Student: The target is a toxin from Serratia: MKQTEMPAFRLTPQAQQDLLAIRHFTIEHWGQAQSRRYLEQLREVMQHLADMPEAGKAHFHDLGEEIRSFPYASHRIYYRSRPAGITVLAILHQAMVPHRHLEQQL

The starting antibody Fv, numbered sequentially along each chain, is: VH: QVQLVQSGAEVKKPGSSVKVSCKASGYTFDIGALHWVRQAPGQGLEWMGIISTTLDYTYYNQRFKGRVTITADESTSTAYMELSSLRSEDTAVYYCARTNDNIIVIAYWGQGTLVTVSS VL: DIVMTQTPLSLSVTPGQPASISCRSSQSLLDSNGNTWLHWYLQKPGQSPQLLIYKVSNRYSGVPDRFSGSGSGTDFTLKISRVEAEDVGVYYCMQYLDDPLTFGQGTKLEIK

The predicted pose of the binder on its target:
């Protein structure tokens, strides 16, 4: 039986671009095997957040949706809740200033 | 040059399933991020879902709620879309379409596959 | 779902004259990094869609410079400075800021 009812994560175009950049960087510096393992770990974390959206740190209480973030290794995953999972908005290196901009624009 | 070649037209009965293939070819092709989009006769375009083998990621338009399954076989550079429990309103041309990963925008389209659902 | 509304739905243009197509989204297509995820496609008769303009105003490779895009937020425009016979077809705007990916209804451009 296929578990098609499970909560799922969705990647925005920005999040897809971020993951491709992470893949290129990690292949270049760690090699293909370690890059693959890291991306698999990121995917597992994103699935965990889809199952338990409240696990991440809440940012900005606006008139609309709340943005959350969750750290993993050198990166921080930015996402928002959905009725059946999450939408991943960005995956940024932890020292990056853009996360404050991202949090304010929504 | 990236080319996407789809399987041929199909005629199906209501309640059955269809599986459309999309084979990628070109000098440096990988599957990349591949979408499926359909177009009913005389109508607009409707997105069905995405698969990225590079990112190990698949996501479906909720409108199809468990009827669509998108898969890929990297060894043959072929993606598949299976739509189950067919109805007459599923009659459409089905397109596979690949993202240009530098800009993250759909840029390459297959020729389309007509699926006709009739009793 | 983000609803994309095109006007007009049909357009008849004398060769050599300009054409303008509007697209309005039900919410802003601007993301937090300053990208606006609005694209334009042309489907010529009997063919698959082809990318014309991505992210509002960027012409895709091989697209003639008589095509230009503009707009921001929720209001976008595709312009053809001088319509040629090969421009006949249905034009679609499309957003991919959020799922599901959605298209406008299409604008059919005809010569005459």
């Amino acid at each position: 039986m296929k578990q098609t009812e499970m909560p799922a994560f969705r990647l925005t175009p920005q999040a897809q671009q971020d993951l491709l950049a992470i893949r290129h960087f990690t292949i270049e510096h760690w090699g293909q095997a370690q890059s693959r393992r890291y991306l698999e770990q990121l995917r597992e974390v994103m699935q965990h957040l889809a199952d338990m959206p409240e696990a991440g740190k809440a940012h900005f209480h606006d008139l609309g949706e709340e943005i959350r973030s969750f750290p993993y290794a050198s990166h921080r995953i930015y996402y928002r809740s959905r009725p059946a999972g999450i939408t991943v908005l960005a995956i940024l290196h932890q020292a990056m200033v853009p996360h404050r901009h991202l949090e304010q624009q929504l | 040059q990236v080319q996407l070649v789809q399987s041929g037209a199909e005629v199906k009965k209501p309640g059955s399933s269809v599986k459309v293939s999309c084979k990628a070819s070109g000098y440096t092709f990988d599957i990349g991020a591949l979408h499926w989009v359909r177009q009913a006769p005389g109508q607009g375009l409707e997105w069905m879902g995405i698969i990225s083998t590079t990112l190990d990621y698949t996501y479906y338009n909720q409108r199809f709620k468990g009827r669509v399954t998108i898969t890929a076989d990297e060894s043959t550079s072929t993606a598949y879309m299976e739509l189950s429990s067919l109805r007459s309103e599923d009659t459409a041309v089905y397109y596979c379409a690949r993202t240009n990963d530098n800009i993250i925008v759909i840029a390459y389209w297959g020729q389309g596959t007509l699926v006709t659902v009739s009793s | 779902d983000i609803v994309m509304t095109q006007t007009p739905l049909s357009l008849s243009v004398t060769p050599g004259q300009p054409a303008s197509i509007s697209c309005r989204s039900s919410q802003s297509l601007l993301d937090s990094n300053g990208n606006t995820w609005l694209h334009w496609y042309l489907q010529k008769p009997g063919q698959s869609p082809q990318l014309l303009i991505y992210k509002v105003s960027n012409r895709y490779s091989g697209v003639p410079d008589r095509f230009s895009g503009s707009g921001s937020g929720t209001d976008f425009t595709l312009k053809i400075s001088r319509v040629e016979a090969e421009d006949v077809g249905v034009y679609y705007c499309m957003q991919y800021l959020d799922d599901p990916l959605t298209f406008g209804q299409g604008t059919k451009l005809e010569i005459k």

Tutor: All structures and effects of edits discussed here are computed predictions, not measurements.

Student: What happens with heavy D56N and Y59I?

Tutor: Predicted affinity is much lower. Heavy Asp56 forms a salt bridge with target Arg43, and heavy Tyr59 lies against target Phe9 and Arg10. The mutant loses both a charge and a ring and cannot be placed reliably, so the cause is unclear. The starting design remains our template, the best so far.

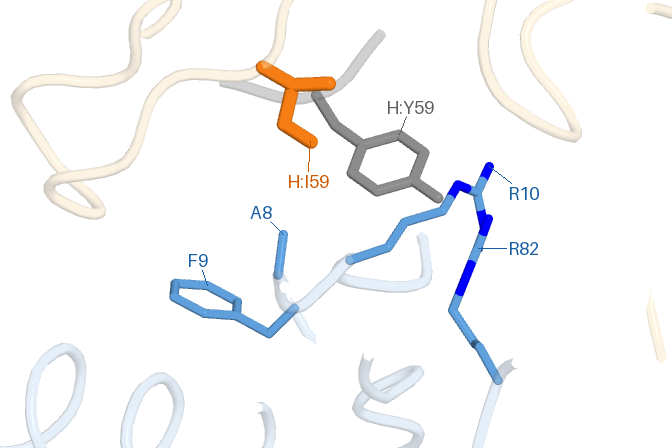
Heavy Y59I is shown near target Phe9 and Arg10, with the old side chain gray, the new one orange and the target blue. In every panel, a dashed line is a polar contact in that particular model; the text goes by what most predictions agree on, which may be fewer bonds.

Student: What about heavy A33I with light D99T?

Tutor: The predicted effect is strongly positive, and both edits enter the template. Heavy Ile33 reaches target Leu20, where alanine had no stable contact. Light Thr99 trades aspartate's salt bridges to target Arg10 and Arg82 for a backbone hydrogen bond with Arg10, which also gains a hydrogen bond from heavy Tyr59. Covering the leucine plausibly helps, but either edit could be responsible.

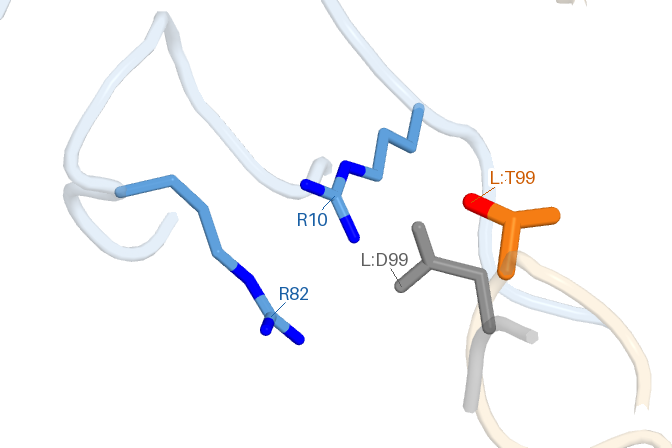
Light D99T is shown with target Arg10 and Arg82.

Student: And light Y96N?

Tutor: It is expected to enhance affinity and is carried forward. Tyrosine rests on target Pro13 and hydrogen-bonds to Gln16, while asparagine only grazes Pro13. These contacts do not explain the gain.

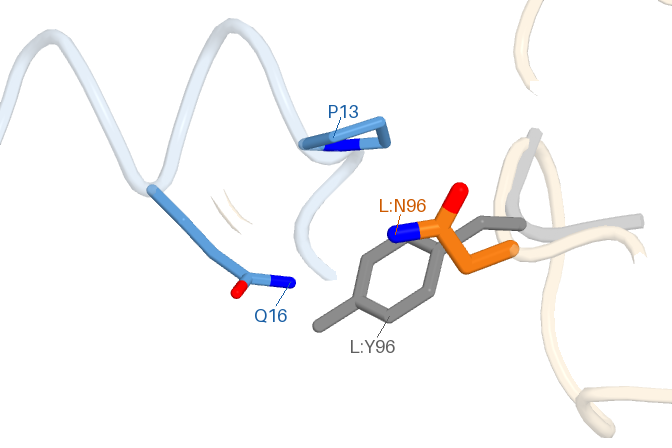
Light Y96N appears beside target Pro13 and Gln16.

Student: How do heavy Y59D and D101F fare?

Tutor: They are expected to hurt badly, so the template stays. Heavy Tyr59 lies against target Ala8 and Arg10 and hydrogen-bonds to the latter; aspartate offers only a salt bridge to Arg10. Heavy position 101 touches target Leu20 either way. A charge pair may be a poor substitute for the ring, though phenylalanine could share the blame.

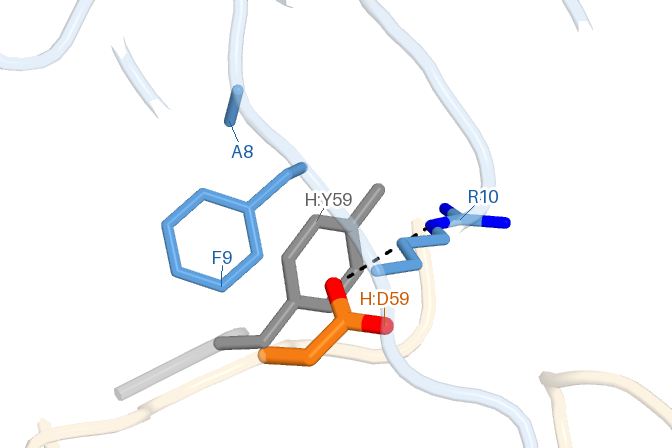
Heavy Y59D is drawn with target Ala8, Phe9 and Arg10.

Student: What do heavy T54D and I104V do?

Tutor: Predicted affinity is about the same, and neither is kept. Heavy Asp54 adds a salt bridge to threonine's existing contact with target Arg23. Heavy Val104, like isoleucine, meets target Pro13, Gln16 and Gln17. Exposed salt bridges often gain little because water already stabilizes the charges, which may apply here.

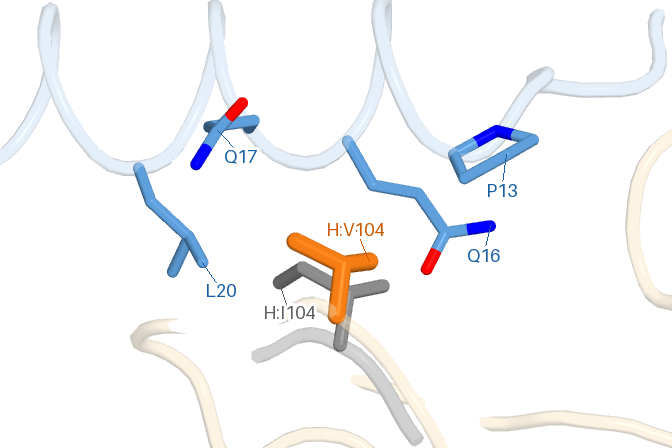
Heavy I104V is shown with target Pro13, Gln16 and Gln17.

Student: And the mutant with heavy I31D and I33A?

Tutor: The predicted effect is negative. Heavy position 31 has no stable target contact with either side chain, while alanine at heavy 33 gives up target Leu20. That lost hydrophobic contact seems the likelier cause, although the edits are not separated. The template keeps both isoleucines.

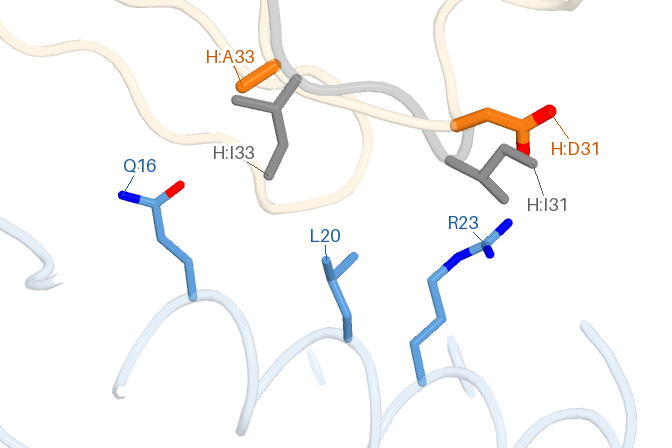
Heavy I33A and I31D appear with target Gln16, Leu20 and Arg23.

Student: What about light D98R?

Tutor: It is expected to reduce affinity sharply and is dropped. Light Asp98 pairs with target Arg82, and the mutant has no dependable binding pose. Replacing that attraction with a positive charge near target arginines probably causes repulsion.

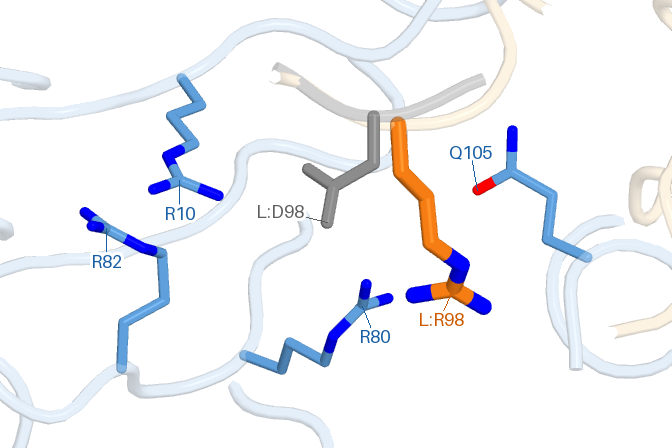
Light D98R is drawn with target Arg10, Arg80 and Arg82.

Student: How about heavy D30E with light L97I?

Tutor: The predicted effect is neutral, leaving the template unchanged. The longer heavy Glu30 forms a salt bridge with target Arg23 that aspartate lacks here, without evident benefit. Either side chain at light 97 only brushes target Thr12 and Pro13.

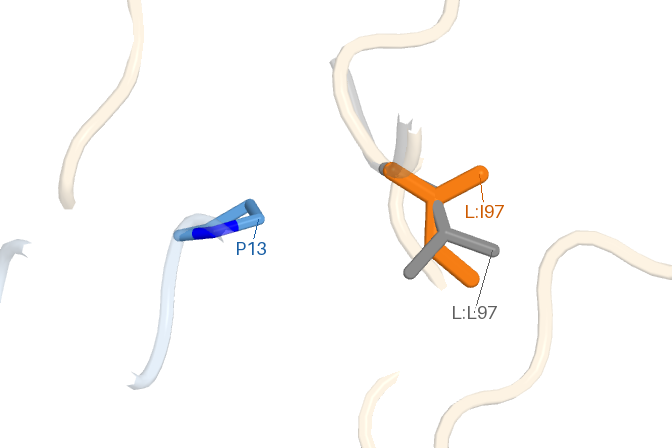
Light L97I is shown beside target Pro13.

Student: What does heavy Y57Q do?

Tutor: Predicted affinity is far lower, so tyrosine stays. Heavy Tyr57 lies along the target strand of Phe9, Arg10 and Leu11 and hydrogen-bonds to the Leu11 backbone. With glutamine, no reliable complex emerges. A flexible amide presumably cannot replace the ring's broad surface.

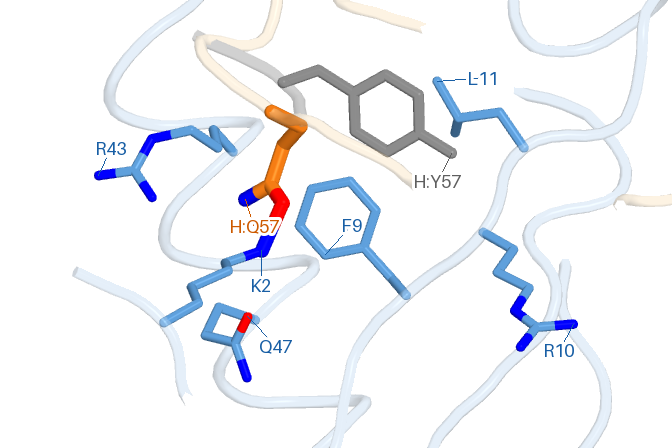
Heavy Y57Q appears with target Phe9, Arg10 and Leu11.

Student: And heavy T54N with D101I?

Tutor: Little change in affinity is expected, and neither is adopted. Heavy Asn54 keeps the contact with target Arg23 and adds a hydrogen bond. Heavy Ile101 sits against target Leu20 as aspartate does, so a charge there appears unnecessary.

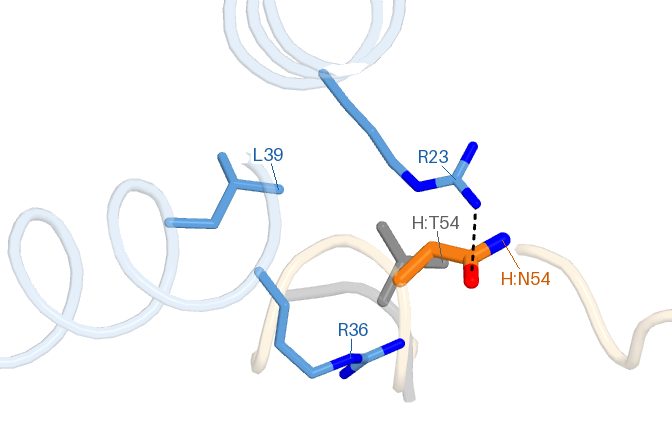
Heavy T54N is drawn with target Arg23, Arg36 and Leu39.

Student: What happens with heavy Y57F?

Tutor: This edit is expected to hurt, and the template stands. Phenylalanine retains target Phe9 and Leu11 but loses the Arg10 contact and the hydrogen bond to the Leu11 backbone. Only the hydroxyl is removed, so it evidently contributes. The larger loss with glutamine suggests that the ring does too.

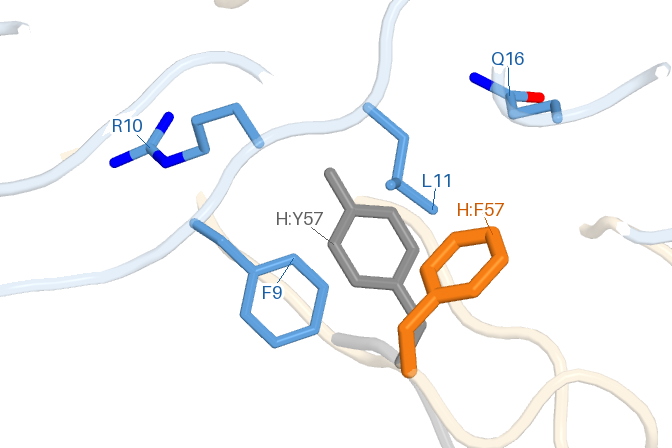
Heavy Y57F is shown with target Phe9, Arg10, Leu11 and Gln16.

Student: How do heavy T54E and N102T compare?

Tutor: Predicted affinity is level with the template, which stays. Heavy Glu54 adds a salt bridge to target Arg23, and heavy Thr102 turns a glancing contact with target Gln17 into a backbone hydrogen bond. Again, a mutant with an extra polar link to Arg23 shows no net gain.

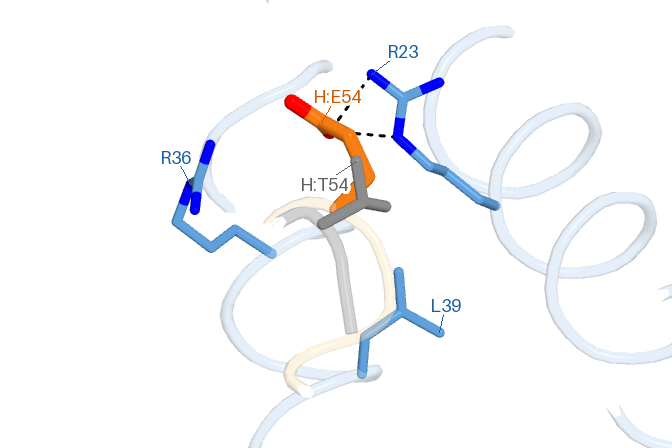
Heavy T54E appears near target Arg23, Arg36 and Leu39.

Student: What about heavy D101F alone?

Tutor: Its predicted effect is negative, so it is left out. Both side chains touch target Leu20, while the mutant brings heavy Asp56 near the like-charged target Glu40. The tolerated Ile101 mutant does that too, so a poor fit of the bulky ring seems more likely. The loss is smaller than when combined with heavy Y59D, suggesting that edit has its own cost.

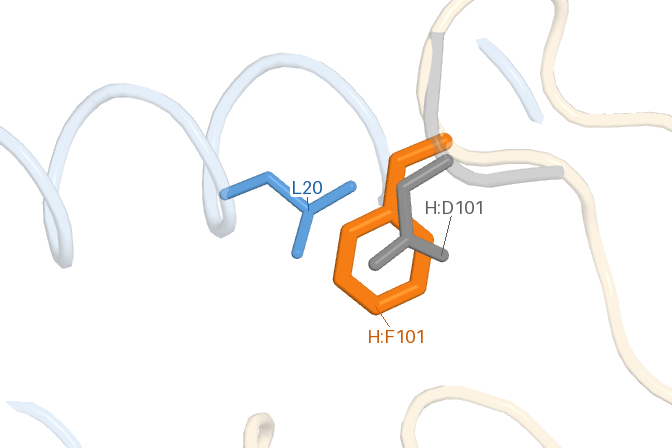
Heavy D101F is drawn beside target Leu20.

Student: And heavy Y57L with light W37Y?

Tutor: Together they are expected to reduce affinity greatly, and neither is kept. Heavy Leu57 still touches target Phe9 and Leu11 but loses Arg10 and the backbone hydrogen bond. Light Tyr37 meets target Pro13, as tryptophan does. The binding pose moves, and heavy Tyr59 switches its hydrogen bond from target Arg10 to the Phe9 backbone. Losing heavy Tyr57 probably matters, though the light edit may contribute.

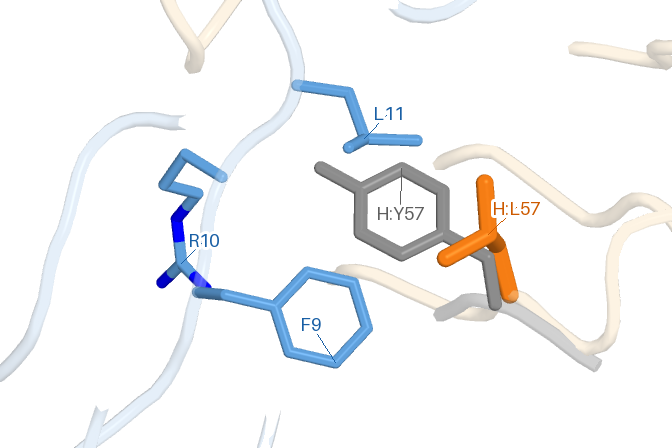
Heavy Y57L is shown with target Phe9, Arg10 and Leu11.

Student: What do heavy L55K and light D31N do?

Tutor: The predicted effect is strongly negative, so both are dropped. In the template, heavy Leu55 rests against target Leu19, and light Asp31 skims target Gln14. The mutant's placement is uncertain. A charged lysine on a hydrophobic surface is the natural suspect, but this pair cannot establish that.

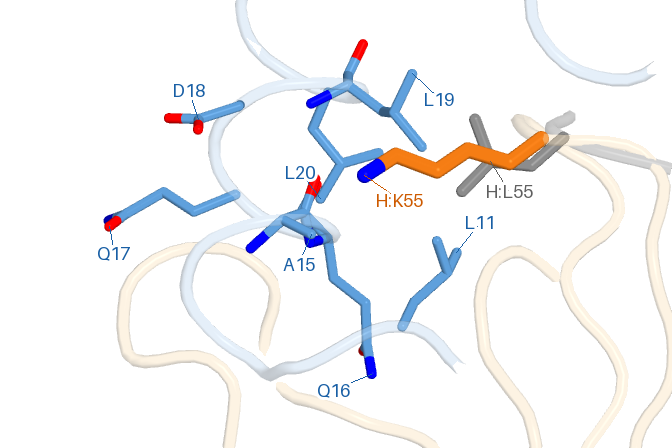
Heavy L55K, overlaid on the template's pose, appears with target Gln16, Leu19 and Leu20.

Student: How about heavy D56R with light D98K?

Tutor: Predicted affinity falls steeply, and the template stays. The aspartates pair with target Arg43 and Arg82, respectively; with both charges reversed, no trustworthy pose remains. Repulsion is plausible, although the light D98R result suggests that the light edit might suffice.

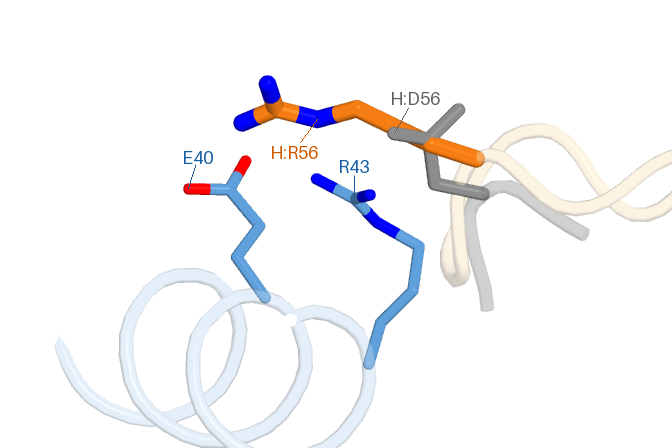
Heavy D56R, overlaid on the template's pose, is shown with target Glu40 and Arg43.

Student: And heavy D56G?

Tutor: It is expected to make little difference and is not adopted. Glycine gives up the packing and salt bridge with target Arg43, only grazing that residue and Phe9. The bridge therefore seems dispensable, which points suspicion toward Y59I in the earlier heavy D56N and Y59I mutant.

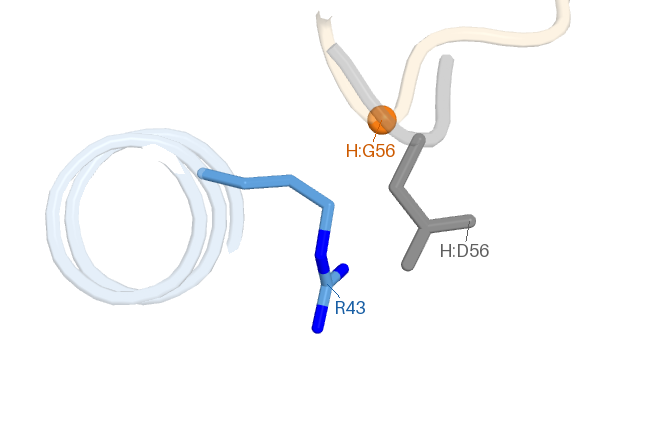
Heavy D56G is drawn beside target Arg43.

Student: What happens with heavy S52I and T54F?

Tutor: Predicted affinity is higher, and both join the template. Heavy Phe54 keeps threonine's contact with target Arg23 and extends to Leu19 and Leu20. Heavy Ile52 lightly touches target Leu11 and Gln16, where serine had no stable contact. Nearby, heavy Leu55 gains target Leu39 and a backbone hydrogen bond with Arg43, and heavy Asp30 pairs with target Arg23. Heavy Tyr57 now hydrogen-bonds to the target backbone at Phe9 instead of Leu11. Broader hydrophobic coverage may explain the gain, but neither edit can be credited alone.

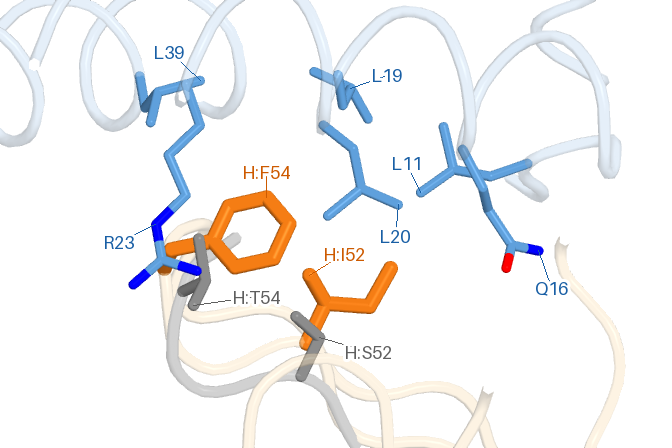
Heavy T54F and S52I appear with target Leu11, Gln16, Leu19, Leu20 and Arg23.

Student: Which design comes out best overall?

Tutor: The one with heavy A33I, S52I and T54F plus light Y96N and D99T, whose predicted affinity is far higher than the start's: VH: QVQLVQSGAEVKKPGSSVKVSCKASGYTFDIGILHWVRQAPGQGLEWMGIIITFLDYTYYNQRFKGRVTITADESTSTAYMELSSLRSEDTAVYYCARTNDNIIVIAYWGQGTLVTVSS VL: DIVMTQTPLSLSVTPGQPASISCRSSQSLLDSNGNTWLHWYLQKPGQSPQLLIYKVSNRYSGVPDRFSGSGSGTDFTLKISRVEAEDVGVYYCMQNLDTPLTFGQGTKLEIK

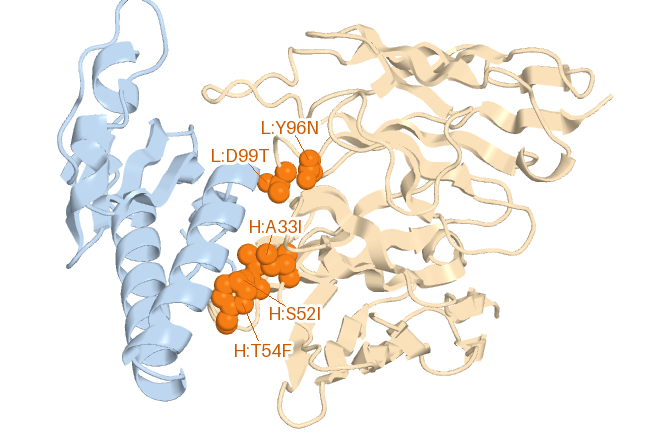
The whole final complex shows the target in pale blue and the binder in pale orange, with side chains that differ from the start as orange spheres.

Student: So what does this target want from a binder?

Tutor: Along the target strand from Phe9 to Leu11, the predictions favor side chains that combine a ring with hydrogen bonding: tyrosine at heavy 57 and, less certainly, heavy 59. Over target Leu19 and Leu20, they favor hydrophobic heavy Ile33, Phe54 and Leu55, though that evidence comes from paired edits.

Near target Arg10 and Arg82, they favor an acidic light Asp98, while neutral threonine serves at light 99. Light Trp37 and heavy Ile104 cover target Pro13, and asparagine is preferred to tyrosine at light 96.

The predictions argue against positive charge at light 98 and probably heavy 55, phenylalanine at heavy 101, and replacing heavy Tyr57. Extra polar links to target Arg23 and the salt bridge to target Arg43 are expected to add little.